Client: Which surface of the target does this binder cover? The target is a bacterial DNA-binding transcriptional regulator of the IscR family, paired with a 65-residue minibinder.

Target: MQFSSRFTIAVHILLAVNEFEGQFKTTSFFLGNSVNVNPVIIRKTLGQLKDAGLVTVEAGVGGAALAKEPKKITLWDIFCAVEDKKEDLFHFHDPNPDCPVGGNIHAVMDGRLKKFKRNLQKDMDDVTLQDLVKDLRKELKKNRKLGFAPAPAEEE

Starting binder: GEEAAKKALFRLLGSYHFYSQSGEFPEKIARIKREIEELAPVIAEIDDPDMKELLEQLMEAAARH

A model of the two together, with the target as the first chain:
Amino acid sequence: MQFSSRFTIAVHILLAVNEFEGQFKTTSFFLGNSVNVNPVIIRKTLGQLKDAGLVTVEAGVGGAALAKEPKKITLWDIFCAVEDKKEDLFHFHDPNPDCPVGGNIHAVMDGRLKKFKRNLQKDMDDVTLQDLVKDLRKELKKNRKLGFAPAPAEEE
Amino acid sequence: GEEAAKKALFRLLGSYHFYSQSGEFPEKIARIKREIEELAPVIAEIDDPDMKELLEQLMEAAARH
């Protein structure tokens, strides 16, 4: 198993929902075009984020909105919301227990794999959606200062 | 085609969002308003209610500017 794009899609969705709030309804059509994925993927991801209490979604043609302040949403919260609960971060193979290596590989590796996961969680808990909102606004301000529009408006 | 119109719509939306965050670019906003008006009849001929709804939101946002 590899890291999927579900996490970065979810982060993108949340940033777009926050950025366009009050100006445009962030429907699955809108978000699908921003993220550049099929709206079916957007709807699935919004469902996962809603189930985790990170967004609300209006029925029908309504858009999404944040259910929490961006400073209260960590990257670990987002990761947990959209990762398949049946999938481990590290997928372990089925070793031959009758081999000296196979019979002991879990004892050798499991502690280290658990530590790697805890370290990842710690790093992701230290970053909030608000940190990313600030980073996005810094990049947008830099583009305004340089006097050019963001792509694709300027790249025909 | 429909894809070209959709790309134009999202390009105008992004440009409007970018330039509407400050009062520094009134000529860009004026150009965007004109381009929205040029795009409106093209989208009216397309049977896509999502594009029509988004165009309407963009027109309302631009009118309030």

Consultant: It covers a phenylalanine-rich patch between target residues 19 and 34, plus a stretch near the C-terminus, mainly using its first and third helices. All structures and binding effects here are computed, not measured, and could be mistaken. Each trial is compared with the parent sequence, meaning the best design so far.

Client: If the binder carries Leu13Val, does binding get stronger?

Consultant: Yes, much stronger in the prediction. Both side chains sit on helix 1 against target Phe24 and Phe30, but with valine, binder Leu54 also reaches Phe24. The smaller residue probably lets the helices settle against these rings. The substitution is kept.

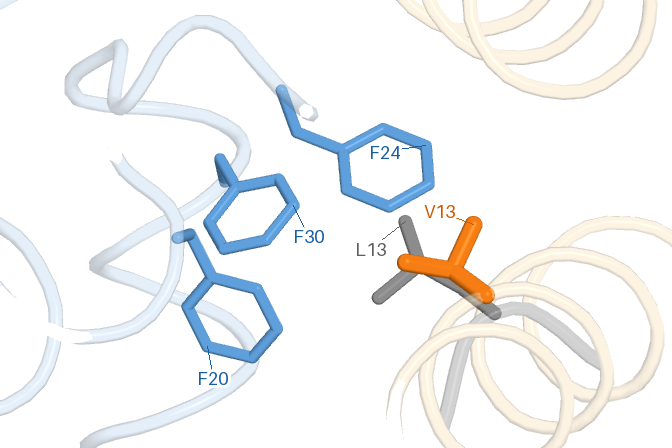
Leu13Val, with the old side chain in gray, the new one in orange, and target Phe20, Phe24 and Phe30 in blue. Dashes in these pictures mark polar contacts in a single prediction; some don't hold up in repeat predictions, and the text doesn't count them.

Client: If Glu53Asp is the only difference from the parent sequence, does binding remain the same?

Consultant: No, it is predicted to increase. Either acid on helix 3 forms a salt bridge with target Lys25, and the shorter one may position it better. Elsewhere, binder Phe18 gains a backbone hydrogen bond to target Arg144, while binder Arg11 leaves target Pro152. Aspartate carries forward.

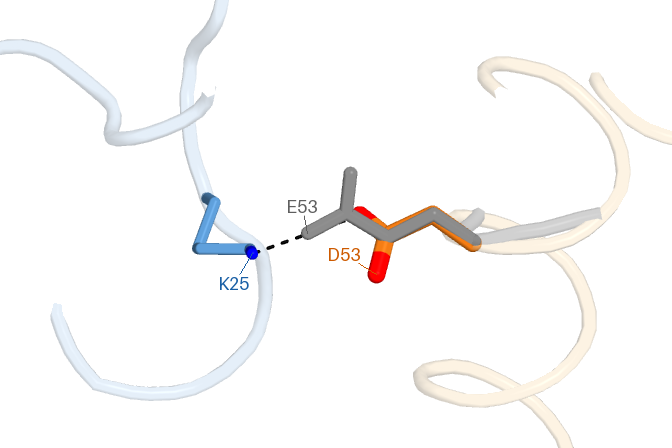
Glu53Asp beside target Lys25.

Client: Does Val13Trp leave binding intact?

Consultant: No, it severely impairs predicted binding. Valine nestles against target Phe24 and Phe30, whereas the tryptophan variant cannot be placed reliably on the target. Crowding is plausible, though there are no contacts to confirm it. Valine stays.

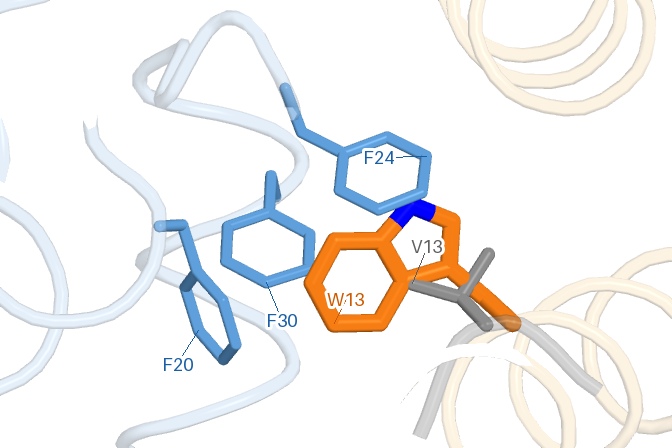
Val13Trp with target Phe20, Phe24 and Phe30.

Client: Would Gly14Tyr hurt the binder's grip?

Consultant: No, the modelled grip improves greatly. Glycine on helix 1 makes no lasting contact, while tyrosine lies against target Phe20 and hydrogen-bonds to Asn33 and the Ser34 backbone. Its ring probably fills unused space. Binder Arg11 also gains a hydrogen bond to the backbone of target Ala153. Tyrosine joins the parent sequence.

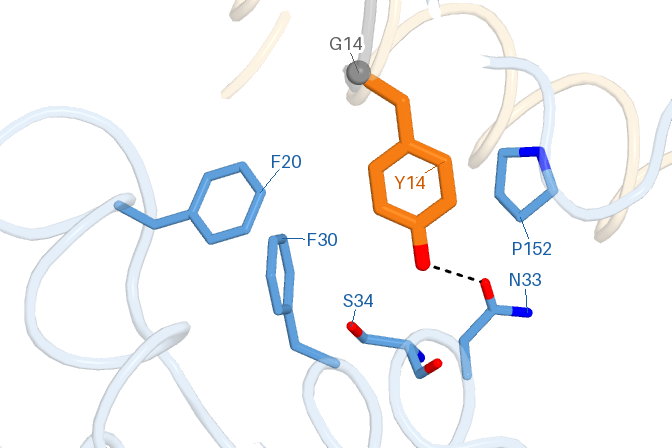
Gly14Tyr among target Phe20, Phe30, Asn33, Ser34 and Pro152.

Client: Would Lys6Thr make binding worse or better?

Consultant: Neither, by prediction. Lysine on helix 1 rests on target Phe29, while threonine only grazes Phe29 and Asn33. The Arg11 hydrogen bond goes, as does binder Phe18's contact with target Phe148, so these contacts seem dispensable. Lysine stays.

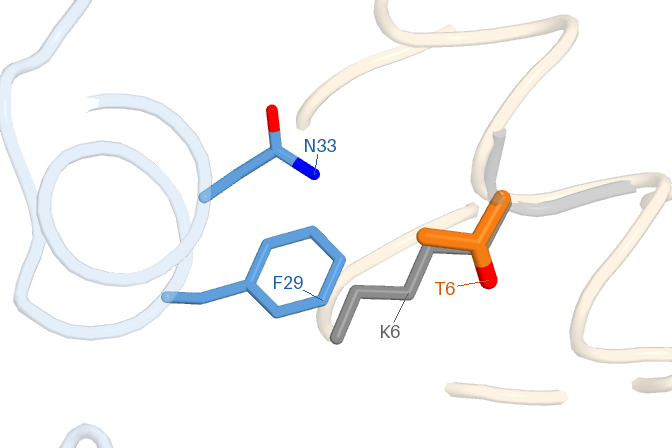
Lys6Thr near target Phe29 and Asn33.

Client: What would you expect from Tyr16Phe?

Consultant: Expect roughly unchanged binding. Either ring on helix 1 meets target Gln23 and Phe24, suggesting that the hydroxyl adds little. Binder Arg11 again loses its hydrogen bond. The parent sequence keeps tyrosine.

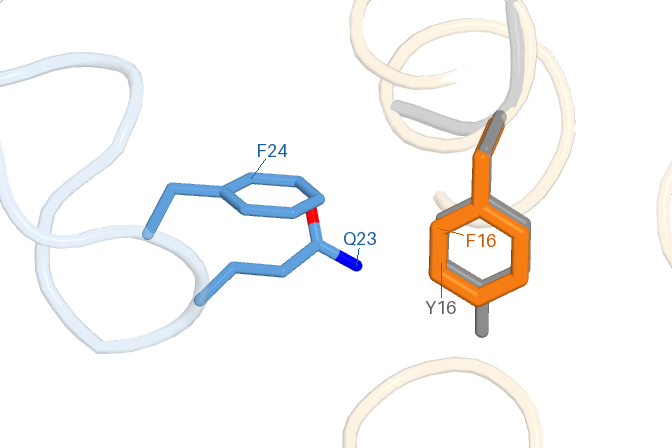
Tyr16Phe beside target Gln23 and Phe24.

Client: If the binder carries Phe25Tyr, does it bind more strongly?

Consultant: No, predicted binding stays about the same. This loop residue leans on target Arg144 either way, the added hydroxyl finds no target partner, and binder Arg11's bond is lost. Phenylalanine remains.

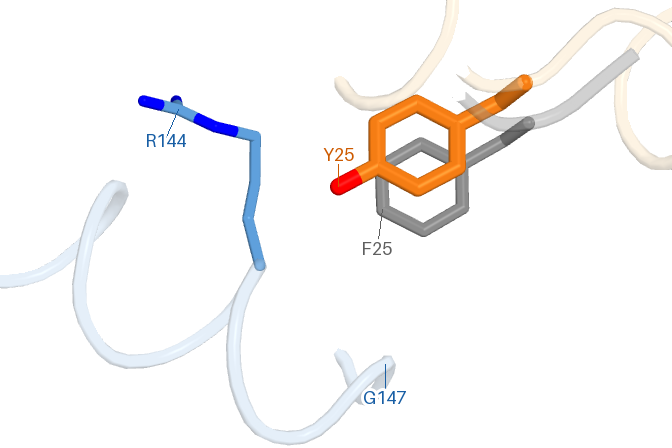
Phe25Tyr with target Arg144 and Gly147.

Client: With Phe18Leu as the only change, does binding remain the same?

Consultant: Yes, approximately, as computed. Leucine on helix 1 keeps the contacts with target Leu140, Asn143, Arg144 and Phe148 but gives up Ala149 and Pro150. Binder Tyr19 trades packing against target Ala149 for Arg144 and a hydrogen bond to the Phe148 backbone, while binder Arg11's bond disappears. The Tyr19 rearrangement may compensate for the smaller side chain. The substitution is not adopted.

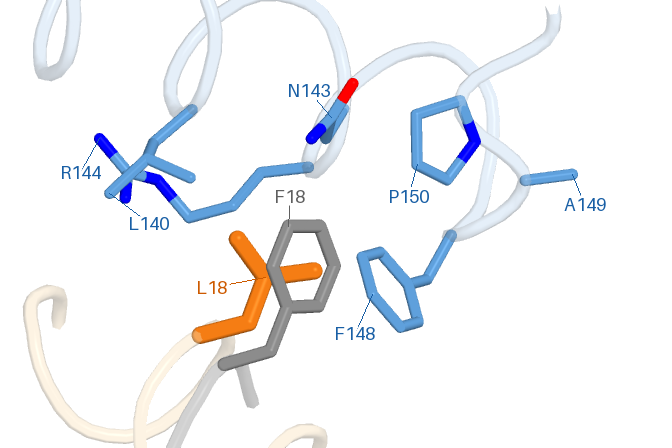
Phe18Leu among target Leu140, Asn143, Arg144, Phe148, Ala149 and Pro150.

Client: Does Val13Thr leave binding intact?

Consultant: Yes, predicted binding is essentially untouched. Threonine has valine's branched shape and likewise touches target Phe24 and Phe30, with only binder Arg11's bond lost. Size and shape seem to matter more here than being purely hydrophobic. Valine is retained.

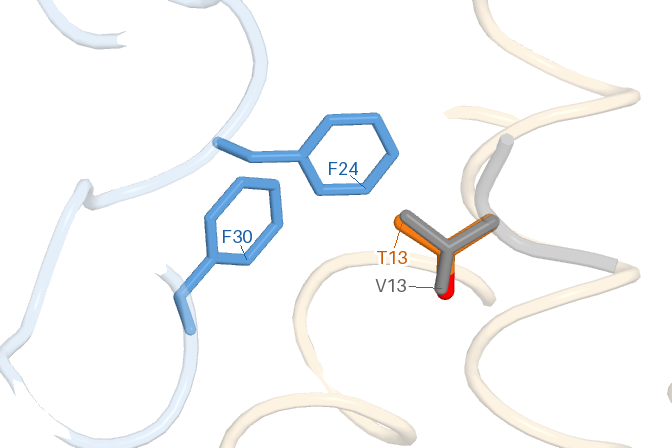
Val13Thr beside target Phe24 and Phe30.

Client: Would Leu58Trp hurt the grip?

Consultant: Yes, it is predicted to weaken it sharply. This helix 3 position still touches target Phe24, but binder Tyr16 loses that ring, binder Phe18 loses target Ala149, and the Arg11 bond goes. The bulky indole probably disturbs the surrounding fit, so leucine stays.

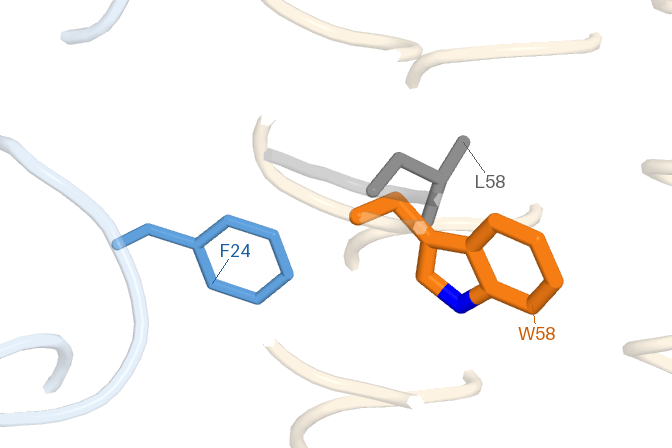
Leu58Trp next to target Phe24.

Client: Hypothetically, is Tyr14Phe worse or better for binding?

Consultant: Neither, as modelled. Phenylalanine gives up the hydrogen bonds to target Asn33 and Ser34 but lies against Phe20, Phe30 and Ser34. Binder Arg11 swaps its bond for contact with target Pro152. This suggests that the ring supplies most of the advantage over glycine. Tyrosine remains.

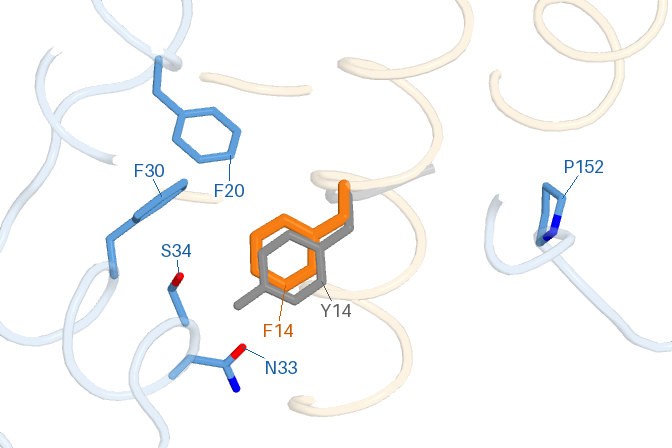
Tyr14Phe among target Phe20, Phe30, Asn33, Ser34 and Pro152.

Client: What should I expect with Phe10Asn?

Consultant: Expect weaker binding, likely. Phenylalanine on helix 1 covers target Phe29, Phe30 and Asn33. Asparagine reaches only Asn33, hydrogen-bonding to it while binder Tyr14 stops doing so. A polar contact apparently cannot replace the aromatic packing, and the substitution is dropped.

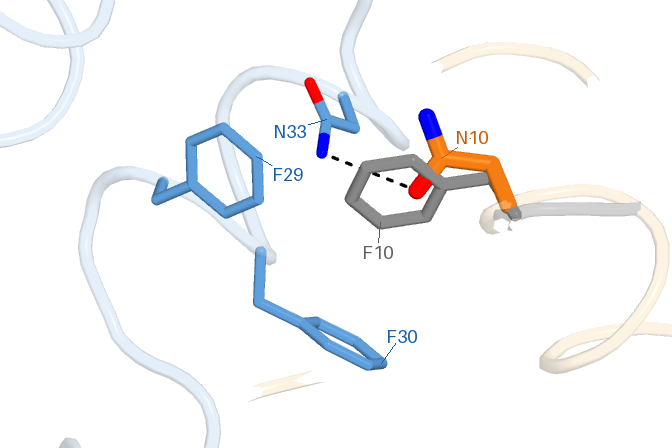
Phe10Asn with target Phe29, Phe30 and Asn33.

Client: Would a binder carrying His17Leu bind more strongly?

Consultant: No, predicted binding weakens instead. Histidine on helix 1 hydrogen-bonds to target Glu19 and Gln23 and touches Phe20. Leucine contacts Phe20, Gln23 and Phe24 but cannot make those bonds, which probably explains the decline. Neighbours shift too: binder Tyr14 and Tyr16 lose target Phe20 and Gln23 respectively, though binder Leu54 gains target Phe24. Histidine stays.

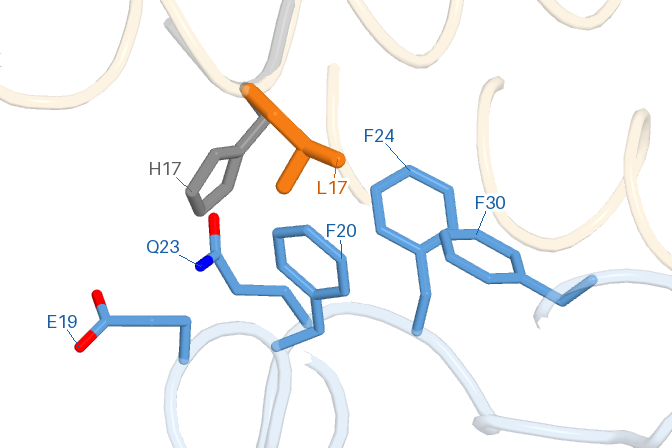
His17Leu among target Glu19, Phe20, Gln23, Phe24 and Phe30.

Client: If Asp50Glu is the sole difference, is binding the same?

Consultant: Yes, it is expected to remain about the same. Both acids rest on target Phe29 from helix 3. Losing binder Arg11's bond and binder Phe18's contact with target Pro150 has no evident cost. The parent sequence is unchanged.

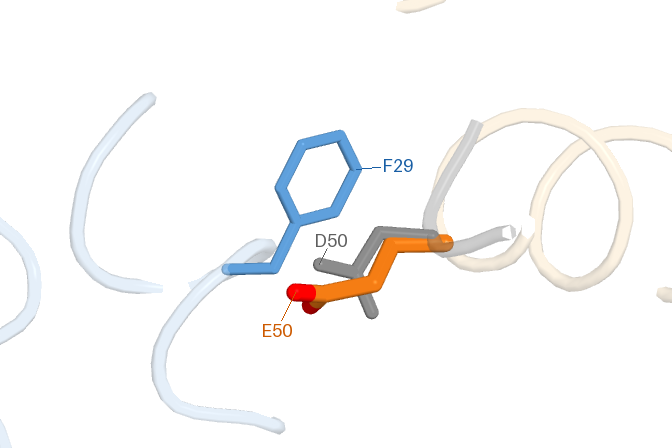
Asp50Glu beside target Phe29.

Client: Does Val13Phe leave binding intact?

Consultant: No, computed binding suffers greatly. Phenylalanine adds target Phe20 to valine's Phe24 and Phe30 contacts. However, among other shifts, binder Tyr14 moves from target Phe20 to Phe30, and binder Tyr16 loses target Gln23. A large ring here seems to gain contact by displacing its neighbours. Valine is kept.

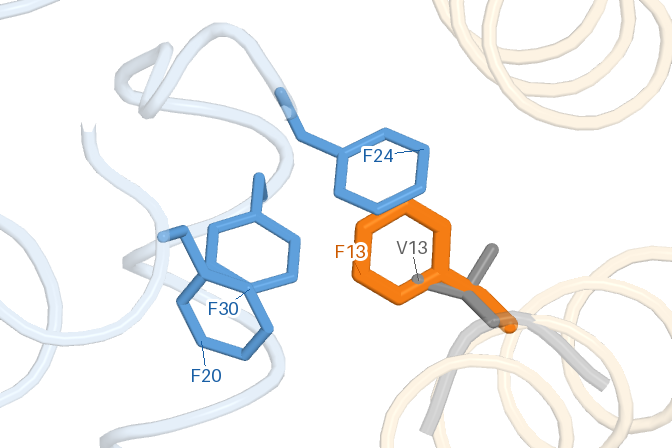
Val13Phe with target Phe20, Phe24 and Phe30.

Client: Would Asp50Ser hurt the binder's hold?

Consultant: No, predicted binding holds steady. Serine touches target Phe29 as aspartate does, and only binder Arg11's bond is lost, so the negative charge appears unnecessary. Aspartate stays.

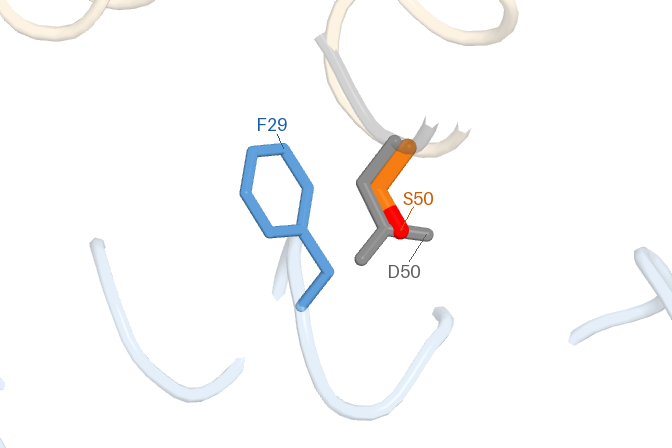
Asp50Ser next to target Phe29.

Client: Which design ranks best overall?

Consultant: The one combining Leu13Val, Gly14Tyr and Glu53Asp. It has a confidently modelled interface and is predicted to bind far better than the starting binder.

Its sequence: GEEAAKKALFRLVYSYHFYSQSGEFPEKIARIKREIEELAPVIAEIDDPDMKDLLEQLMEAAARH

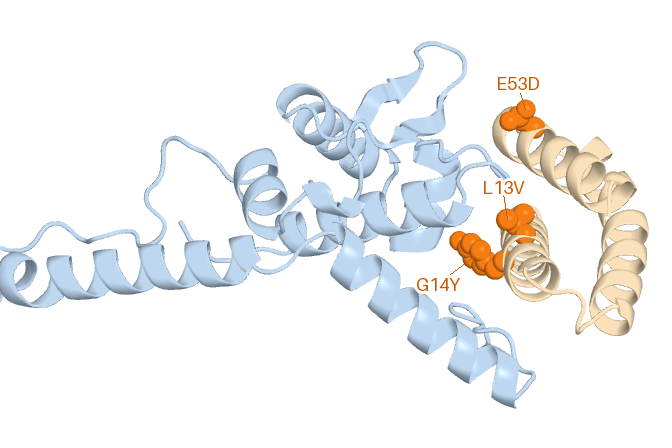
The whole final complex, with the target in pale blue, the binder in pale orange, and side chains that differ from the start as orange spheres.

Client: So what does this target want from a binder?

Consultant: The predictions favor a close fit between helix 1 and the target's Phe20, Phe24, Phe29 and Phe30. On the binder, that means aromatic rings at 10 and 14, a small branched residue such as valine or threonine at 13, and a hydrogen-bonding histidine at 17. On helix 3, they favor aspartate over glutamate at 53, opposite target Lys25, and leucine at 58. Binder positions 6, 16, 18, 25 and 50 tolerate the substitutions tried. The things to avoid are leucine or large aromatics at 13, tryptophan at 58, glycine at 14, and giving up either the ring at 10 or the hydrogen bonds at 17.